The binding site on this DUF2622 domain-containing protein from Cronobacter posed a problem of mixed chemistry. Much of it lay on loops, where phenylalanine and tyrosine rings sat near a pair of aspartates and an arginine. A partner had to cover nonpolar surface while accommodating charged groups, which are costly to remove from water.

The target sequence was: MFSVRVELRNSETADYTALHEKMKAHGFYQFARFPGSDDFFSLPDAEYVFYNVSGTESVFYVGHLAKNIAQQIRPNPRIVVYEIKDSFQLGLDKF

The starting design, an 83-residue minibinder, was: MTKLEKLIKKRESQFKKMLGDDYDSDVRYMIKFYKKNAGSVSSSGELAAKLAEDLKSMGLSPPELSSKYGQHRMIAVAAMESN

All structures and binding outcomes described here were computed predictions, and none was measured experimentally. Each round mutated the best binder so far, called the parent sequence, and was judged against it.

## Round 1: Q71T

Under Q71T, the predicted affinity of the binder moved upward. In the binder's fifth helix, Gln71 had rested against target Tyr29 and Phe31, and threonine kept both contacts. A compact side chain bearing a methyl group may have suited these rings better than a flexible amide. The gain came although binder Ser67 lost its hydrogen bond to the backbone of target Lys24. Q71T was carried forward.

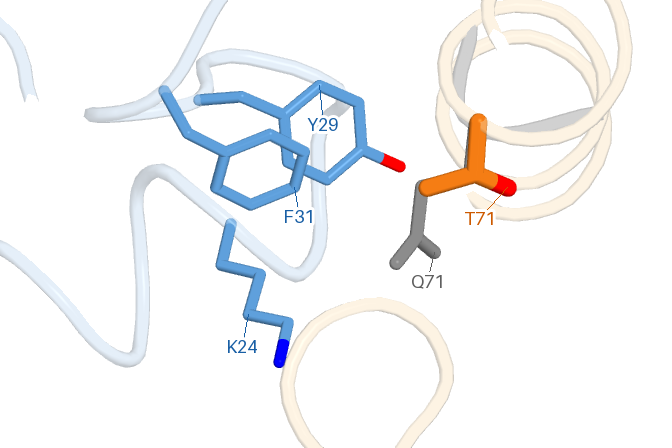
Q71T near target Lys24, Tyr29 and Phe31, with the old side chain gray, the new one orange and target residues blue. Here and below, any dashes link polar atoms that lie close in one sampled model; the text goes by what most predictions agree on, which may be fewer bonds.

## Round 2: R11Y and M18N

Together, R11Y and M18N sharply lowered predicted affinity. Arg11, in a binder loop, had formed salt bridges with target Asp38 and Asp39; tyrosine gave these up and lay against target Phe40 and Phe95. In the second helix, binder Met18 had covered target Phe31, Phe40 and Phe95, whereas asparagine only grazed the surface. Lost charge pairing and lost nonpolar cover were both plausible causes, and neither mutation was kept.

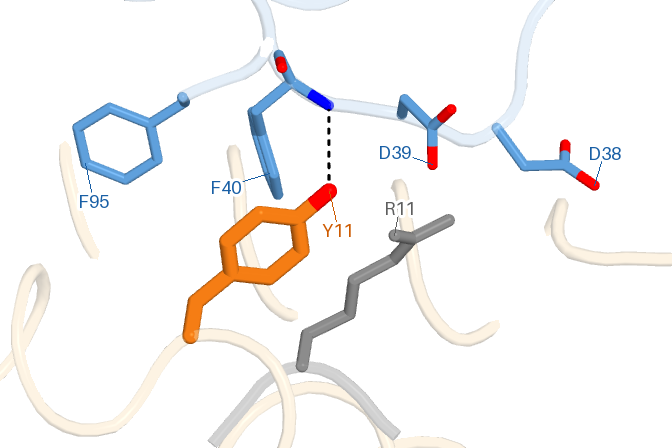
R11Y with target Asp38, Asp39, Phe40 and Phe95.

## Round 3: M30L, P63S and T71R

In terms of predicted binding, M30L, P63S and T71R were a step backward from the parent sequence. Binder Arg71 hydrogen-bonded to target Tyr29 but surrendered threonine's contact with target Phe31. Binder position 63 still touched target His26, and position 30, in the third helix, had no lasting contact in either form. Binder Arg11 and Lys17 also lost hydrogen bonds to the target backbone. The set was discarded with its effects unseparated.

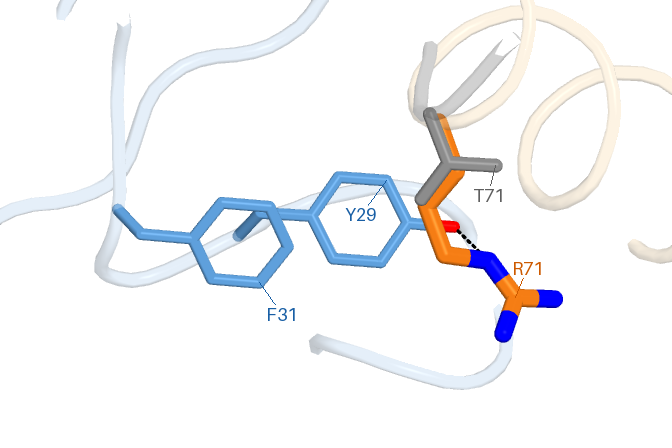
T71R beside target Tyr29 and Phe31.

## Round 4: R11Q, S67H and S82I

Our calculations indicated that R11Q, S67H and S82I strongly disfavored complex formation. Binder His67 kept serine's hydrogen bonds to target Tyr29 and added one to the backbone of target Lys24, while binder Ile82, near the chain's end, met target Asp38. Binder Gln11, however, replaced arginine's salt bridges with hydrogen bonds to target Arg33 and the Asp38 backbone. As in round 2, removing a positive charge beside the aspartates may have been costly. The parent sequence stood.

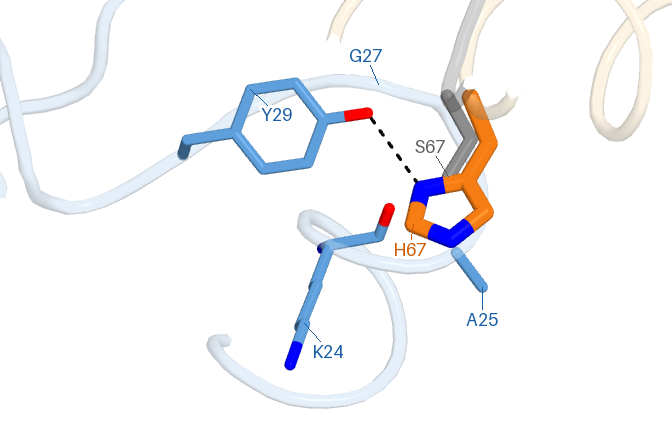
S67H among target Lys24, Ala25, Gly27 and Tyr29.

## Round 5: K68L and M74I

The computed verdict on K68L with M74I was greatly reduced binding. Met74, in the binder's fifth helix, had touched target Tyr29, Phe31, Phe40 and Tyr51. Isoleucine lost the tyrosines and met target Ala32 and Arg33 instead, suggesting that a shorter, branched chain could not span the aromatic cluster. Binder position 68 only brushed target Tyr29 either way, making it the less likely cause. Both mutations were dropped.

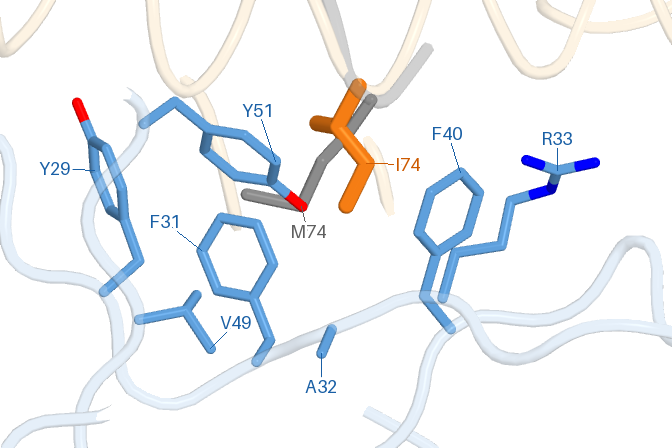
M74I amid target residues including Tyr29, Phe31, Phe40 and Tyr51.

## Round 6: K17M and M18I

In modelled binding, the variant with K17M and M18I was impaired. Binder Met17 still lay against target Phe95 but lacked lysine's hydrogen bond to that residue's backbone. Binder Ile18 touched the same target phenylalanines as methionine had. The missing bond or a poorer fit of the branched chain could have been responsible, and the pair was not retained.

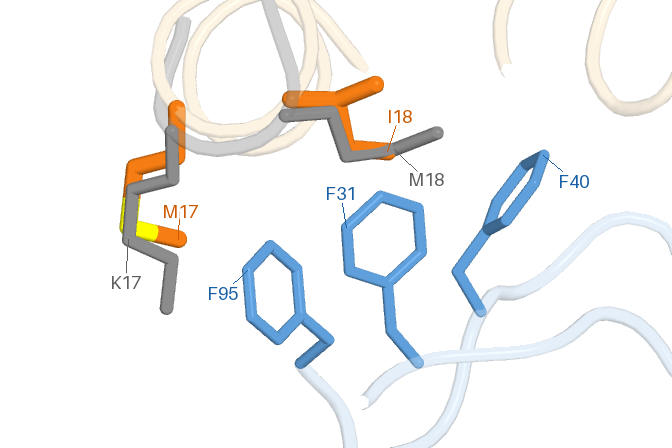
K17M and M18I with target Phe31, Phe40 and Phe95.

## Round 7: L65F and T71A

Under L65F and T71A, predicted affinity fell steeply. Binder Ala71 made a backbone hydrogen bond to target Tyr29 but no longer nestled against that ring or target Phe31. Binder Phe65 kept leucine's contact with target Val53, yet binder Lys56 lost touch with that valine and binder Tyr69 with target Tyr51. Too little bulk at one position, or too much at the other, may have spoiled the fit. Neither was kept.

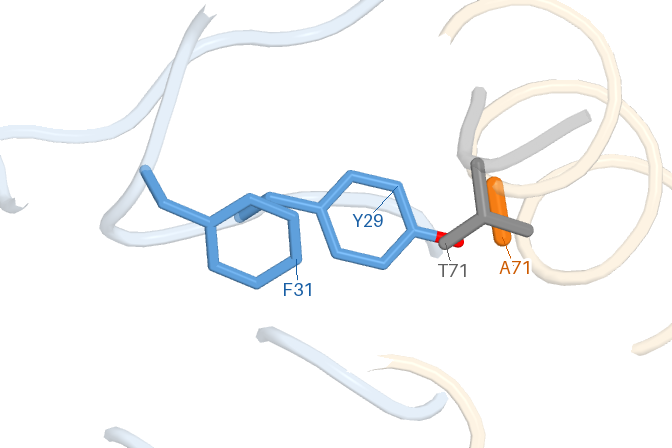
T71A next to target Tyr29 and Phe31.

## Round 8: E12P and T71R

What E12P and T71R did to the binder was to raise its predicted affinity. The contacts did not explain why. Position 12, at the start of the binder's second helix, had no persistent target contact, and binder Arg71 kept target Tyr29 while losing Phe31. Target Asp38 gained packing from binder Arg11 but lost its backbone hydrogen bond to it, along with contacts to binder Leu7 and Lys10. Proline can favor a helix start and may have steadied the local backbone. Both mutations entered the parent sequence.

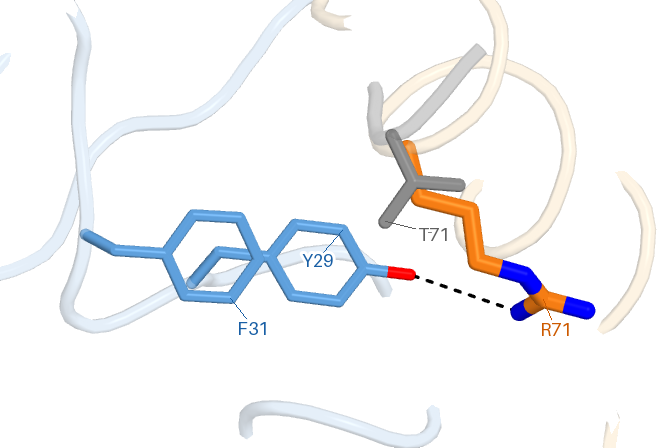
T71R facing target Tyr29 and Phe31.

## Round 9: Y69I

For predicted binding, Y69I was a long step backward. Tyr69, in the binder's fifth helix, had stretched across target Tyr51, Asn52 and Val53, while isoleucine scarcely reached the valine. Binder Lys56, Pro63 and Leu65 also lost their packing, and new contacts elsewhere did not compensate. The broad ring appeared to support this whole edge of the interface, and tyrosine stayed.

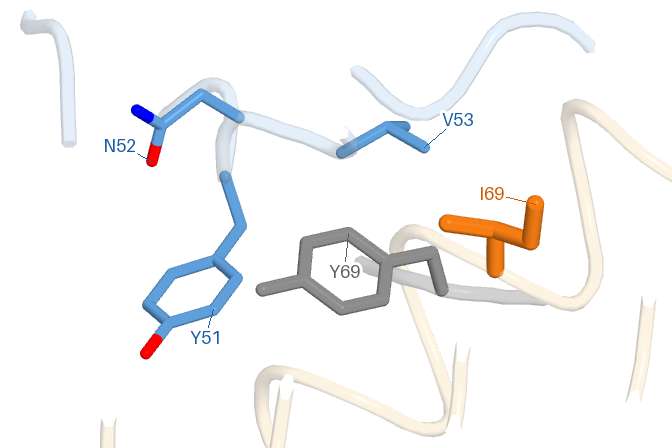
Y69I with target Tyr51, Asn52 and Val53.

## Round 10: K68I, A78M and N83R

Our calculations indicated that K68I, A78M and N83R heavily disfavored association. The variant could not be placed reliably on the target, so its contacts were unknown. In the parent sequence, binder Ala78 had fitted against target Arg33 and Phe40, the backbone of binder Asn83 had hydrogen-bonded to target Asp38, and binder Lys68 had been peripheral. Crowding by methionine was one conjecture. All three mutations were discarded.

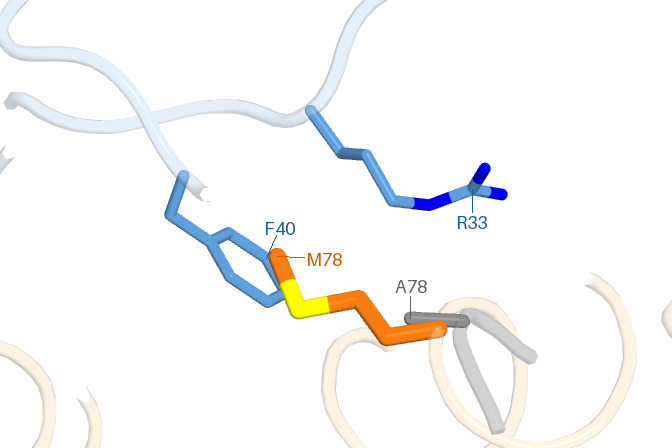
A78M near target Arg33 and Phe40, with the variant superimposed on the earlier design's pose.

## Round 11: R71F

The verdict on R71F was much weaker predicted binding. Binder Phe71 kept contact with target Tyr29 and added Phe31, while binder Ala78 parted from target Phe40. A rigid ring may have been hard to accommodate without shifting the helix, even among aromatic neighbors. Arginine remained in the parent sequence.

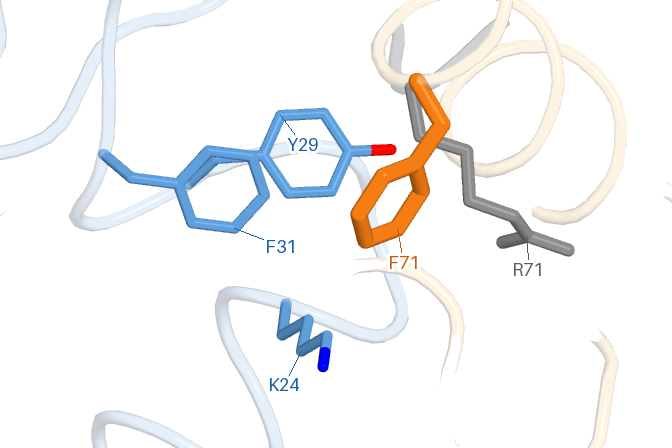
R71F alongside target Lys24, Tyr29 and Phe31.

## Round 12: P63N, R73Q and N83D

The variant bearing P63N, R73Q and N83D was severely impaired in predicted binding. Binder Asn63 gained a hydrogen bond to target His26, and binder Gln73 still touched target Tyr51. Binder Asp83 lost the backbone hydrogen bond to target Asp38, while packing lapsed between binder Gln14 and target Phe40 and between binder Ala78 and target Arg33. Added negative charge near the acidic loop may have contributed. The set was not adopted.

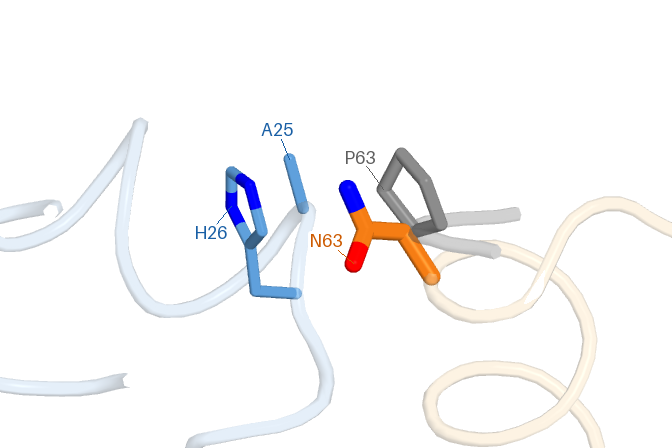
P63N beside target Ala25 and His26.

## Round 13: M30L and P63S

Under M30L and P63S, predicted affinity hardly moved. Binder Ser63 touched target His26 as proline had, binder position 30 stayed out of regular contact, and the parent sequence was retained. This variant differed from that of round 3 only by E12P, yet it matched a parent sequence with better predicted binding. That comparison pointed to Pro12, more than Arg71, as the source of the binder's gain in round 8.

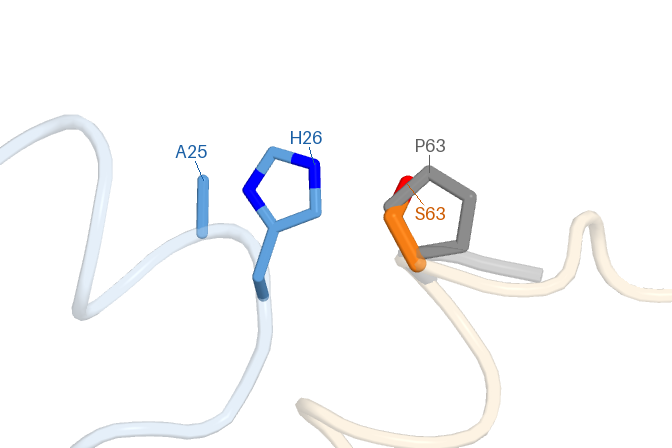
P63S beside target Ala25 and His26.

## Round 14: S13K, M30L and R71M

Together, S13K, M30L and R71M raised predicted affinity. Binder Met71 reached target Phe31 as well as Tyr29, and binder Met18 gained a backbone hydrogen bond to target Lys24. Binder positions 13 and 30 made no sustained contact, although indirect effects could not be excluded. An uncharged, pliable chain may have settled against the rings more easily than phenylalanine had. All three mutations were carried forward.

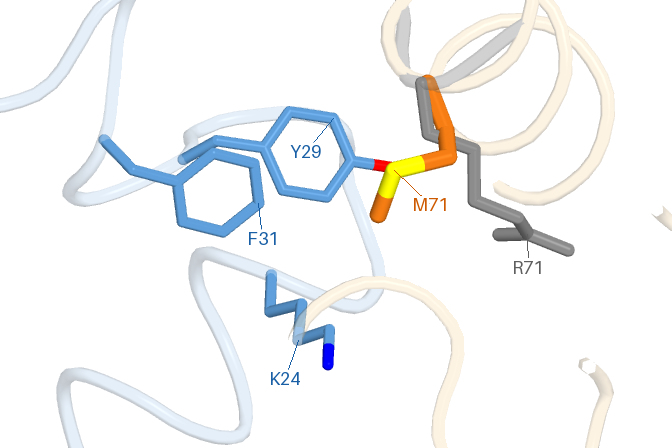
R71M with target Lys24, Tyr29 and Phe31.

## Round 15: Q14R, R73A and E81R

In terms of computed binding, Q14R, R73A and E81R were a large retreat from the parent sequence. Binder Arg14 gained a salt bridge to target Asp39 but lost glutamine's hydrogen bond to the backbone of target Phe40. Binder Ala73 no longer reached target Tyr51, and binder Arg81 replaced a salt bridge to target Arg33 with a close approach of like charges. These losses presumably outweighed the new ion pair, and the set was rejected.

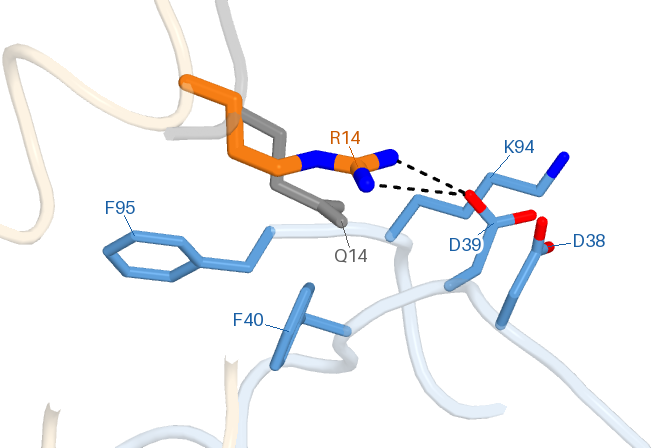
Q14R among target Asp38, Asp39, Phe40, Lys94 and Phe95.

## Round 16: M18I and S82R

Our calculations indicated that M18I with S82R markedly disfavored the complex. Binder Ile18 still touched the target phenylalanines but lost the backbone hydrogen bond to target Lys24. Binder Arg82 formed a salt bridge with target Asp38, which lost its bond to binder Asn83. The echo of round 6 suggested that branching at binder position 18 fitted poorly, though M18I was not tested alone. Neither mutation was kept.

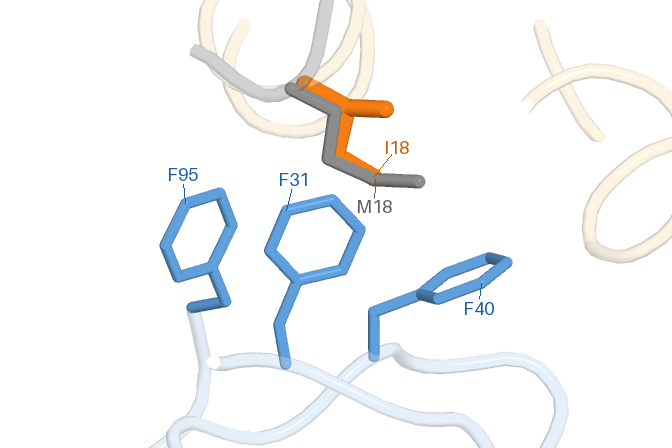
M18I against target Phe31, Phe40 and Phe95.

## Round 17: L65K

The modelled verdict on L65K was greatly reduced binding. Binder Leu65 had leaned on target Val53, whereas lysine found no stable partner. Along the same helix, binder Ser66 lost contact with target Phe50, and binder Ser67 lost backbone-mediated hydrogen bonds with target Lys24 and Tyr29. Although binder Arg11, Gln14 and Lys17 gained contacts, the charged chain seemed to unseat this end of the fifth helix. Leucine was retained.

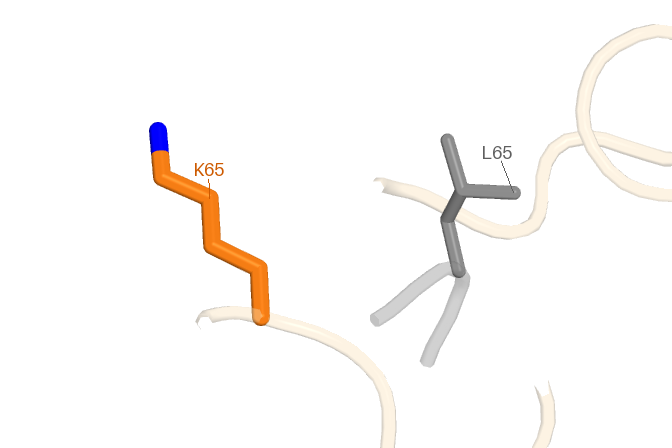
L65K with the earlier binder superimposed on the new pose and no target residue near enough to be drawn.

## Round 18: S66T and M71E

As for predicted binding, the variant with S66T and M71E was badly impaired. Binder Thr66 preserved the contact with target Phe50, while binder Glu71 kept target Tyr29 but lost Phe31. Shielding a carboxylate from water beside aromatic rings was a likely cost, although threonine's added bulk could also have mattered. The parent sequence was left intact.

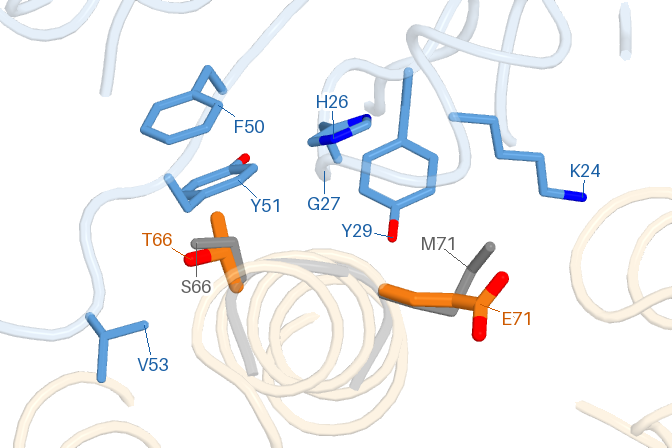
S66T and M71E with target residues including Tyr29, Phe50, Tyr51 and Val53.

## What the target asked of a binder

The best design was that of round 14, which differed from the start by E12P, S13K, M30L and Q71M. It was predicted to bind far better than the starting design, and its interface was modelled with confidence.

Its sequence was: MTKLEKLIKKRPKQFKKMLGDDYDSDVRYLIKFYKKNAGSVSSSGELAAKLAEDLKSMGLSPPELSSKYGMHRMIAVAAMESN

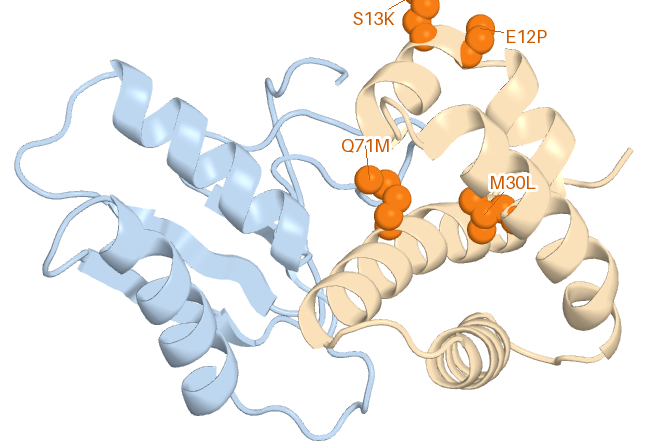
The final complex, with the target pale blue, the binder pale orange and side chains that differ from the start as orange spheres.

The predictions favored a helix that covered the target's aromatic surface with well-fitted side chains. Single mutations gave the clearest support for binder Tyr69, a broad ring across target Tyr51 to Val53, and binder Leu65, a nonpolar partner for that valine. At binder position 71, facing target Tyr29 and Phe31, threonine was preferred to glutamine and methionine appeared in the best design. Combined mutations suggested keeping flexible methionines at binder positions 18 and 74 and, more tentatively, a small residue at 78.

Around this core, the favored designs paired binder Arg11 with the target's acidic loop and binder Glu81 with target Arg33, while binder Gln14 and Ser67 hydrogen-bonded to the target backbone. Binder Pro12 appeared to help without any lasting contact.

The predictions argued directly against lysine at binder position 65, isoleucine at 69 and phenylalanine at 71. Less directly, they counseled against branching at 18 or 74, alanine or glutamate at 71, and removing or reversing the paired charges. A new hydrogen bond or salt bridge was no assurance of better predicted binding when existing contacts were lost alongside it.